The binder covered a surface of mammalian Protein S100-G made of a loop, the helix that follows it and the helix at the end of the chain, where hydrophobic side chains lay among polar and charged ones.

Target sequence: MSAKKSPEEMKSIFQKYAAKEGDPNQLSKEELKLLIQSEFPSLLKASSTLDNLFKELDKNGDGEVSYEEFEVFFKKLSQ

The starting design, an antibody Fv: VH: QVQLQQPGAELVKPGASVKLSCKASGYTSTDDIVHWVKQRPGHGLEWIGEIDLDDGETNYNEKIQKKATLTADKSSSTAFMQLSSLTSEDSAVYYCARQSYGGHQEVWGAGTTVTVSS VL: DILLTQSPAILSVSPGERVSFSCRASQSANMFLHWYQQRTNGSPRLLIKYADFRQSGIPSRFSGSGSGTDFTLSINSVESEDIANYYCQQVLSETLTFGSGTKLEIK

Computed backbone of the complex, before any changes:
Amino acid sequence: MSAKKSPEEMKSIFQKYAAKEGDPNQLSKEELKLLIQSEFPSLLKASSTLDNLFKELDKNGDGEVSYEEFEVFFKKLSQ
Amino acid sequence: QVQLQQPGAELVKPGASVKLSCKASGYTSTDDIVHWVKQRPGHGLEWIGEIDLDDGETNYNEKIQKKATLTADKSSSTAFMQLSSLTSEDSAVYYCARQSYGGHQEVWGAGTTVTVSS
Amino acid sequence: DILLTQSPAILSVSPGERVSFSCRASQSANMFLHWYQQRTNGSPRLLIKYADFRQSGIPSRFSGSGSGTDFTLSINSVESEDIANYYCQQVLSETLTFGSGTKLEIK
């Protein structure tokens, strides 16, 4: 349960999950799900909300989430 | 542009069932989630449940008496809600809502007014 | 489940005034709080997602803030078309819930 994270820590966390499959500079929906479940255990229970969060973060609609797209929400999650 | 079509009104007798439809028109995606929301006259909004149009998985509001059964027809982009064993407490407007793919504006139907009257 | 308490039930303001709507959660909703507008005889309209992300097509006079248990929707200069009921919704738990609503009236 981390409180605040530095920009370096946030990028490291992003890269950890993005590197599991596919492009290591992008998060898939499944990598995002794993990231949230692992870094914020028991936080998000609504499956529809995870789907909508991914769609919100994927601003260009390419099915992946870049670090820049992710950073805003991750800061909020860490409040 | 996506629009959700709902029938405007249903008049039903106590004890009966009704099946409400929510048909998407325009661009659609089969991986969208459809939510159903109840609003009794003079009351606020109450979430009933949701259904995933892709695999038919459902999730219902556990705090209310289960009156609803959610189903979907993926090929026609239509979600359905069957309300059973109707009483006067079920008289309400029933909305459906879904988010378009890409995280853009959420879309709501105009609602179906269900009136349960003897 | 997370209970949402909206206060007051009615806000009455003059055109051009700033108004704030309060939504308090019974336990932390983190950032997972949305705001809706519903005009008389209309469908709900999503204004704000995730506490402060204003949706496309929503006027810039609307803004959201807060996290955890205390959330605020603000209109910095109320216009007559803003007469409506306003609802918060939490989307964190398996059962999604709406607040009881606040009615905005214009004097």

Numbering runs sequentially along each chain, and binder residues are marked heavy or light. All structures and binding changes came from computer prediction, and none was measured. Each candidate was built on and compared with the template, the best design up to that point.

The first candidate carried light L92A. The leucine lay against target L43 and L44, while its backbone hydrogen-bonded to that of K45 and A46. As a result of the mutation, predicted affinity was neither gained nor lost, and the template stayed. Alanine kept the backbone bonds, and light F32 now reached target L43, perhaps covering for the missing side chain.

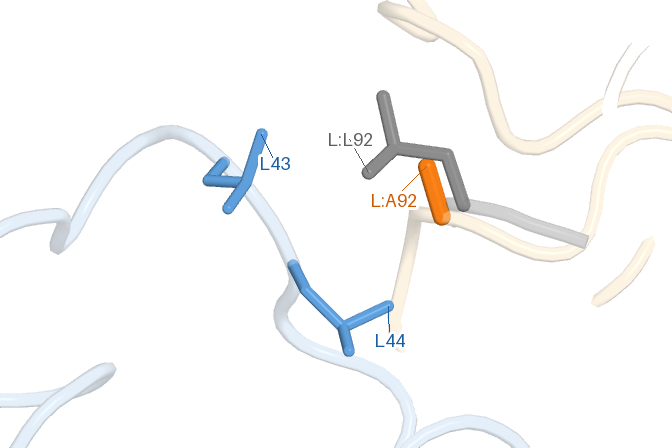
Light L92A beside target L43 and L44, with the old side chain gray, the new one orange and target residues blue. In every panel, a dashed line is a polar contact in that particular model; a bond that most other predictions lack is treated as absent in the text.

Next came heavy I33V, Q99L and G103Y with light F32M. Heavy I33 grazed target S48 and D51, heavy Q99 rested on N52, heavy G103 brushed K55 and E56, and light F32 sat against L44, T49 and L77. With the template as the baseline, the set lowered predicted affinity sharply. The complex could not be modelled reliably, and no single mutation could be blamed.

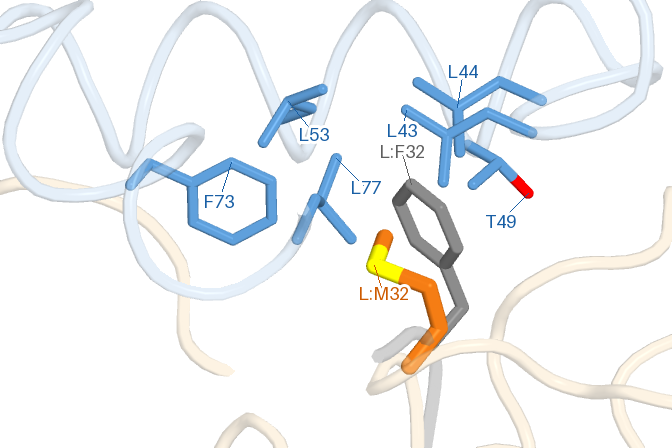
Light F32M with target L43, L44, T49, L53, F73 and L77.

Light M31I altered a methionine touching target F73, K76 and L77. Its computed effect on binding was strongly detrimental. No dependable placement emerged, so the contacts offered no explanation.

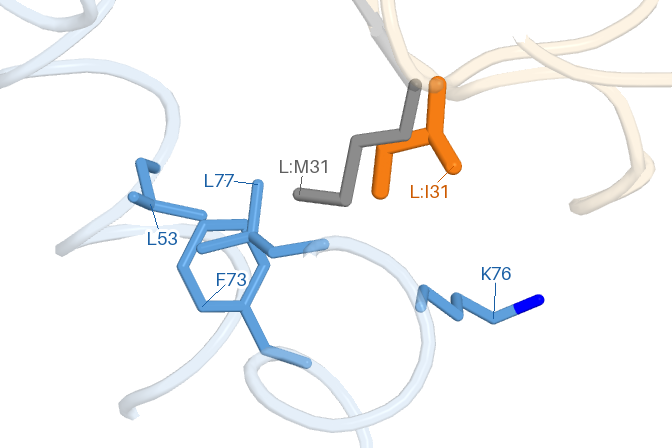
Light M31I with target L53, F73, K76 and L77.

Light F32W enlarged the ring that met target L44, T49 and L77. This mutation weakened predicted binding. The binder's position became uncertain, possibly because tryptophan was too bulky for the space.

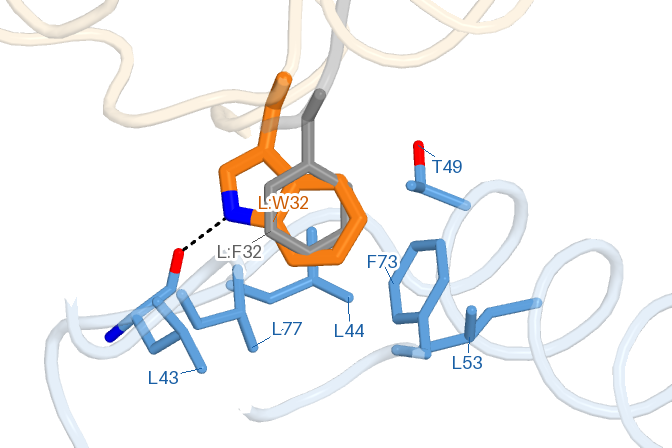
Light F32W amid target L43, L44, T49, L53, F73 and L77.

Light F32S replaced the same ring with a small polar group. Should the binder carry it, the prediction ran, affinity would fall steeply. Again there was no trustworthy structure, but serine presumably left the hydrophobic patch uncovered. Together with the tryptophan result, this suggested that size mattered in both directions.

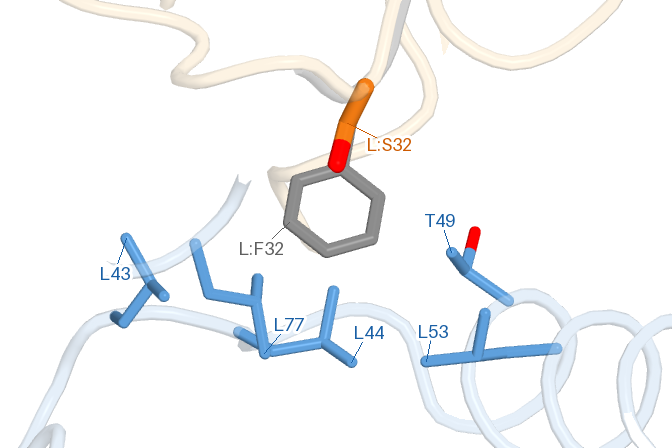
Light F32S, laid onto the earlier design's pose, with target L43, L44, T49, L53 and L77.

Another candidate paired heavy G102S, at a glycine skimming target K55 and D58, with light L92F, at the leucine beside target L43 and L44. Set against the template, its predicted binding was inferior. With no reliable pose, crowding by the phenylalanine could not be separated from a loss of the glycine's flexibility.

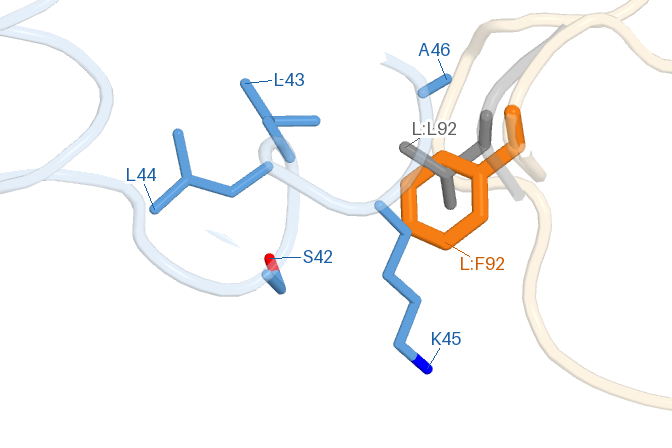
Light L92F along the target stretch from S42 to A46.

Heavy H104K was then combined with light F53W, S93D and E94Y. Heavy H104 had no stable contact, light F53 lay on target V72, F73 and K76, light S93 grazed K45 and A46, and light E94 leaned on K45. As a result of these mutations, predicted affinity was gained, and this candidate became the template. Light W53 met target E56, which light Y50 no longer touched, and light Y94 lay against K45. Heavy K104 and light D93 made little or no contact. The larger rings may have covered more surface, but no mutation was tested alone.

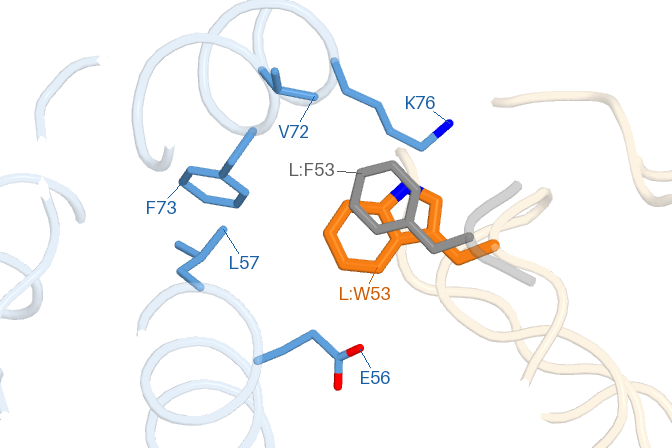
Light F53W with target E56, L57, V72, F73 and K76.

The following candidate took heavy N59A and K104Y with light Y94F and L96I. Heavy N59 only brushed target S47, heavy K104 had no steady partner, light Y94 touched K45, and light L96 grazed A46. Relative to the template, the set greatly lowered predicted affinity. The complex was too uncertain to read, leaving the loss of the tyrosine hydroxyl as just one possible cause.

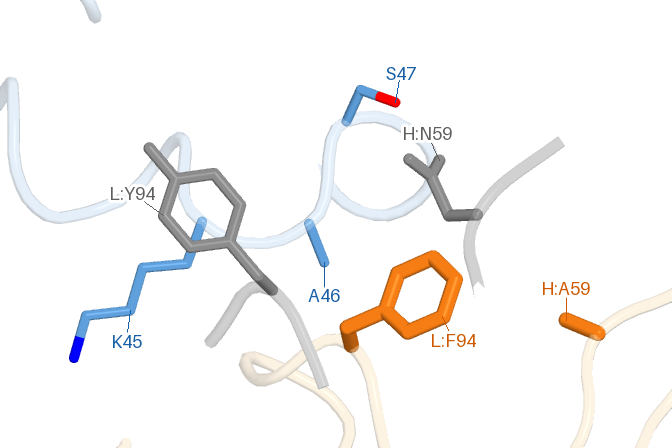
Light Y94F and heavy N59A near target K45, A46 and S47.

Heavy N59L, by itself, changed the asparagine at the edge of target S47. The modelled effect on binding was detrimental. No secure pose resulted, though a hydrophobic side chain may have been ill suited to this polar rim.

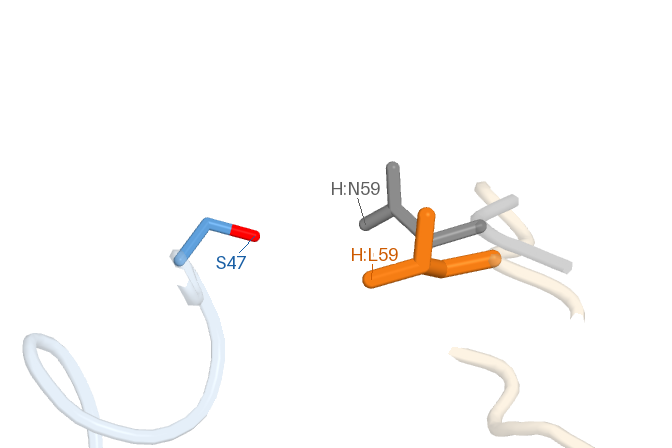
Heavy N59L beside target S47.

Light Q55E added a negative charge at a position with no lasting target contact. It strengthened predicted binding and was carried forward. The glutamate made no contact either, but heavy Q99 gained a hydrogen bond to target N52 and heavy Y101 settled against target K55. The benefit was probably indirect, through the positioning of that heavy-chain loop.

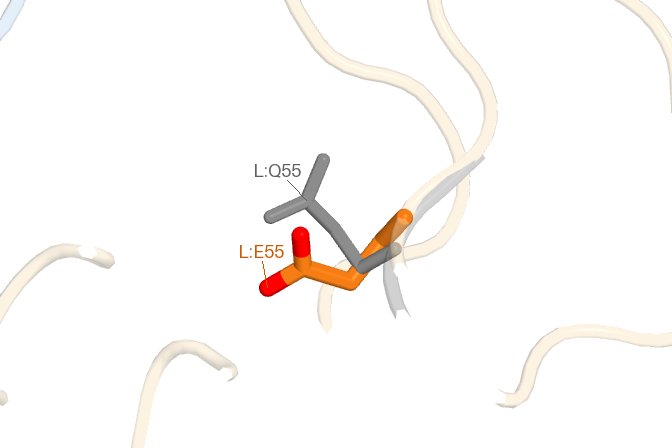
Light Q55E, with no target residue close enough to draw.

Light T95P changed another residue with no steady hold on the target. With this mutation, affinity was expected to rise, and it joined the template. Proline stayed clear of the target while its neighbours shifted: light V91 pressed on target T49, light D93 took up K45, and light Y94 moved from K45 to A46. Because proline restricts the backbone, it may have held the loop in a better-fitting shape.

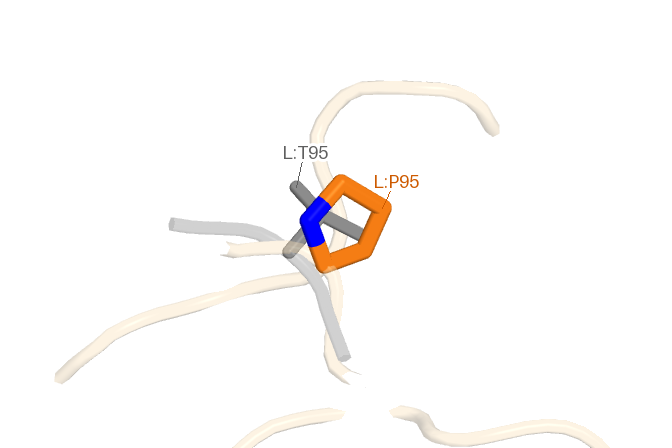
Light T95P, with no target residue near enough to show.

Heavy Q99N shortened the amide side chain resting on target N52. Compared with the template, its predicted binding was indistinguishable, and it was not adopted. Asparagine touched and hydrogen-bonded to N52, so either amide apparently could reach.

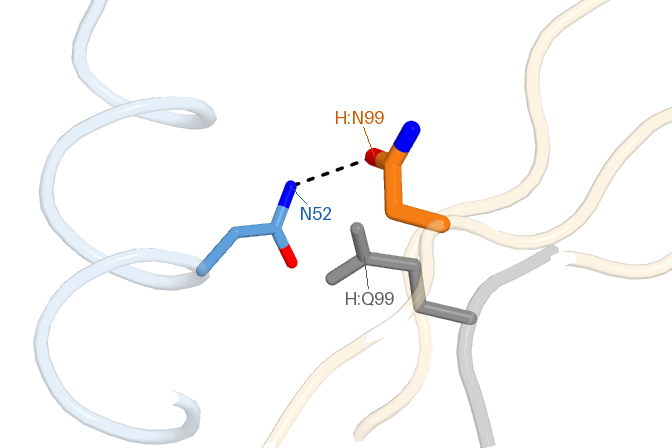
Heavy Q99N next to target N52.

Light D52I replaced the aspartate that formed a salt bridge with target K76. As a result, predicted affinity was lost. Isoleucine hardly reached the lysine, light M31 also let go of it, and light Y50 lost target L53. The charge pair had probably anchored this side of the interface.

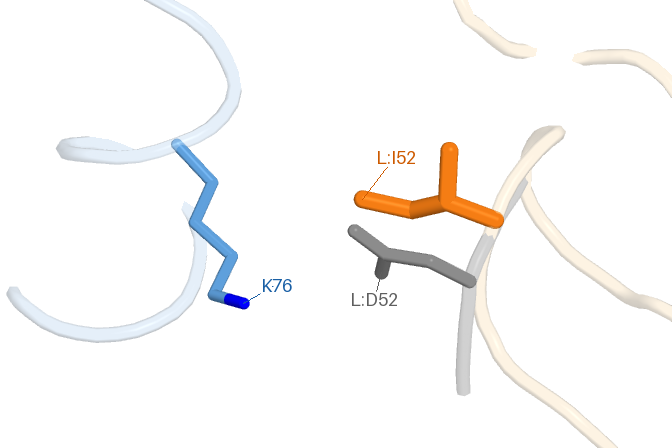
Light D52I next to target K76.

Light Y94N replaced a tyrosine that by now lay on target A46 and hydrogen-bonded to the side chains and backbone of S47 and S48. Against the template, it lowered predicted affinity severely. Asparagine held no stable contact, and packing of heavy I33 on target S48 and of light V91 on T49 disappeared too. Although polar, it was probably too short to reach the serines and lacked a ring to cover the alanine.

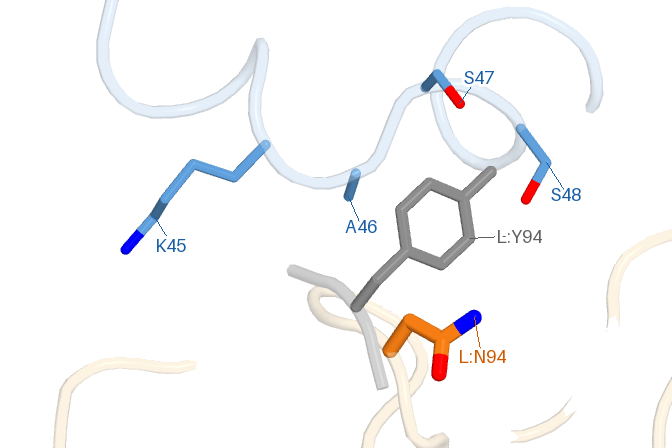
Light Y94N with target K45, A46, S47 and S48.

Heavy Q99N and light L92A then returned together, at the residues touching target N52 and target L43 and L44, respectively. Their combined effect on predicted binding was favorable, and both entered the template. Heavy N99 stayed on N52 and light A92 kept its backbone bonds. Light N30 gained hydrogen bonds to the backbone of target S42 and L43, while light F32 traded L77 for L43. Alanine may have let the target loop sit closer. Each mutation had been neutral alone, though L92A only on the starting design, so the credit could not be divided.

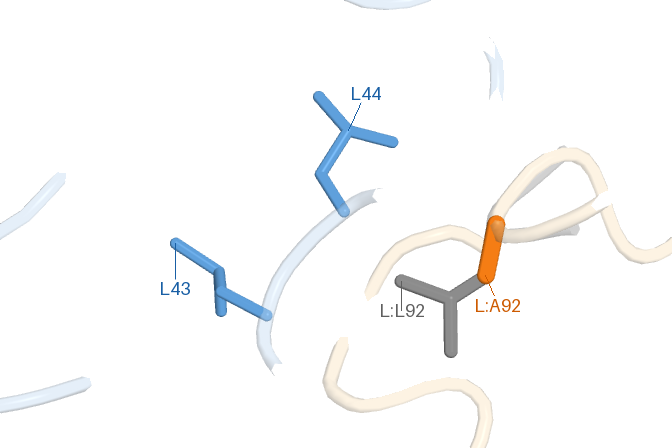
Light L92A beside target L43 and L44.

Light M31V shortened the side chain lying on target F73, K76 and L77. It left predicted binding about as it was and was not kept. Valine touched the same residues, although heavy D32 lost a salt bridge to target K55. Valine branches as isoleucine does, so branching alone could not explain the M31I result, which also came from a different template.

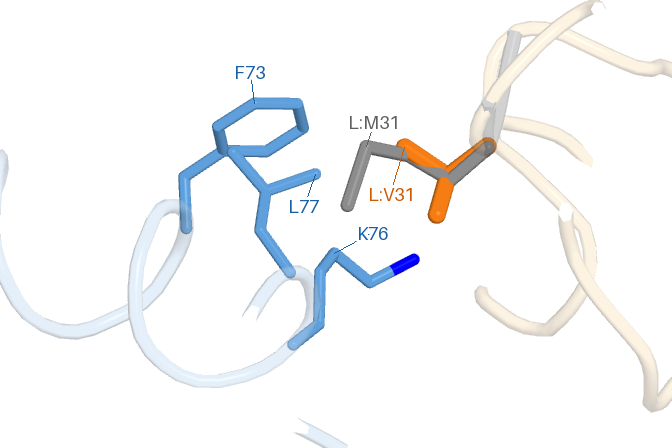
Light M31V against target F73, K76 and L77.

Heavy N99R was tried with light F32S, A92T and Y94W. Heavy N99 touched target N52; light F32 nestled among L43, L44, T49, L53 and F73; light A92 bonded to the K45 and A46 backbone; and light Y94 engaged A46, S47 and S48. With these mutations, affinity was predicted to fall a long way. Arginine found no stable partner and serine only grazed target L44. Threonine kept the backbone bonds, and tryptophan still touched A46 and S47 and hydrogen-bonded to S48. F32S was a likely contributor given its earlier result, but the others could not be cleared.

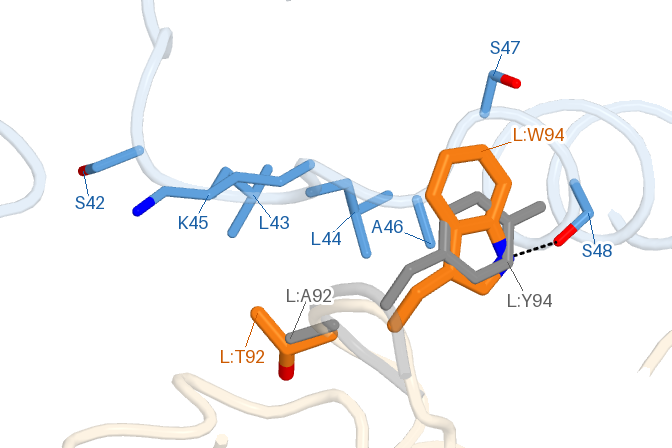
Light Y94W and A92T along the target stretch from S42 to S48.

The best design overall carried heavy Q99N and H104K with light F53W, Q55E, L92A, S93D, E94Y and T95P. Its interface was modelled with confidence, and its predicted binding far exceeded that of the starting design.

Final sequence: VH: QVQLQQPGAELVKPGASVKLSCKASGYTSTDDIVHWVKQRPGHGLEWIGEIDLDDGETNYNEKIQKKATLTADKSSSTAFMQLSSLTSEDSAVYYCARNSYGGKQEVWGAGTTVTVSS VL: DILLTQSPAILSVSPGERVSFSCRASQSANMFLHWYQQRTNGSPRLLIKYADWRESGIPSRFSGSGSGTDFTLSINSVESEDIANYYCQQVADYPLTFGSGTKLEIK

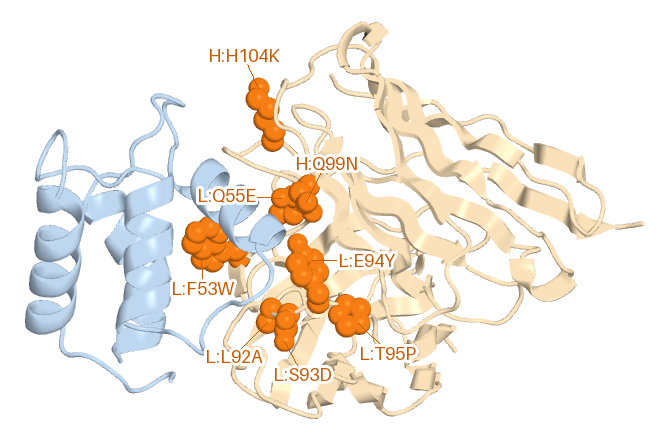
The whole final complex, target pale blue and binder pale orange, with side chains that differ from the start as orange spheres.

Against this target, the predictions favored phenylalanine at light 32 for the hydrophobic patch around L43, L44, L53 and F73, tyrosine at light 94 to cover A46 and bond to S47 and S48, and an acid at light 52 facing K76. Light 92 gripped the target loop through its backbone, so alanine sufficed. An amide at heavy 99 suited target N52, and methionine or valine served at light 31. In the best model, light Y50 and W53 also covered target F73, while heavy D31 and D32 paired with target K55 and light K49 with E56. Glutamate at light 55 and proline at light 95 helped without steady target contact.

The predictions argued against serine or tryptophan at light 32, asparagine at light 94, isoleucine at light 31 or 52, and leucine at heavy 59.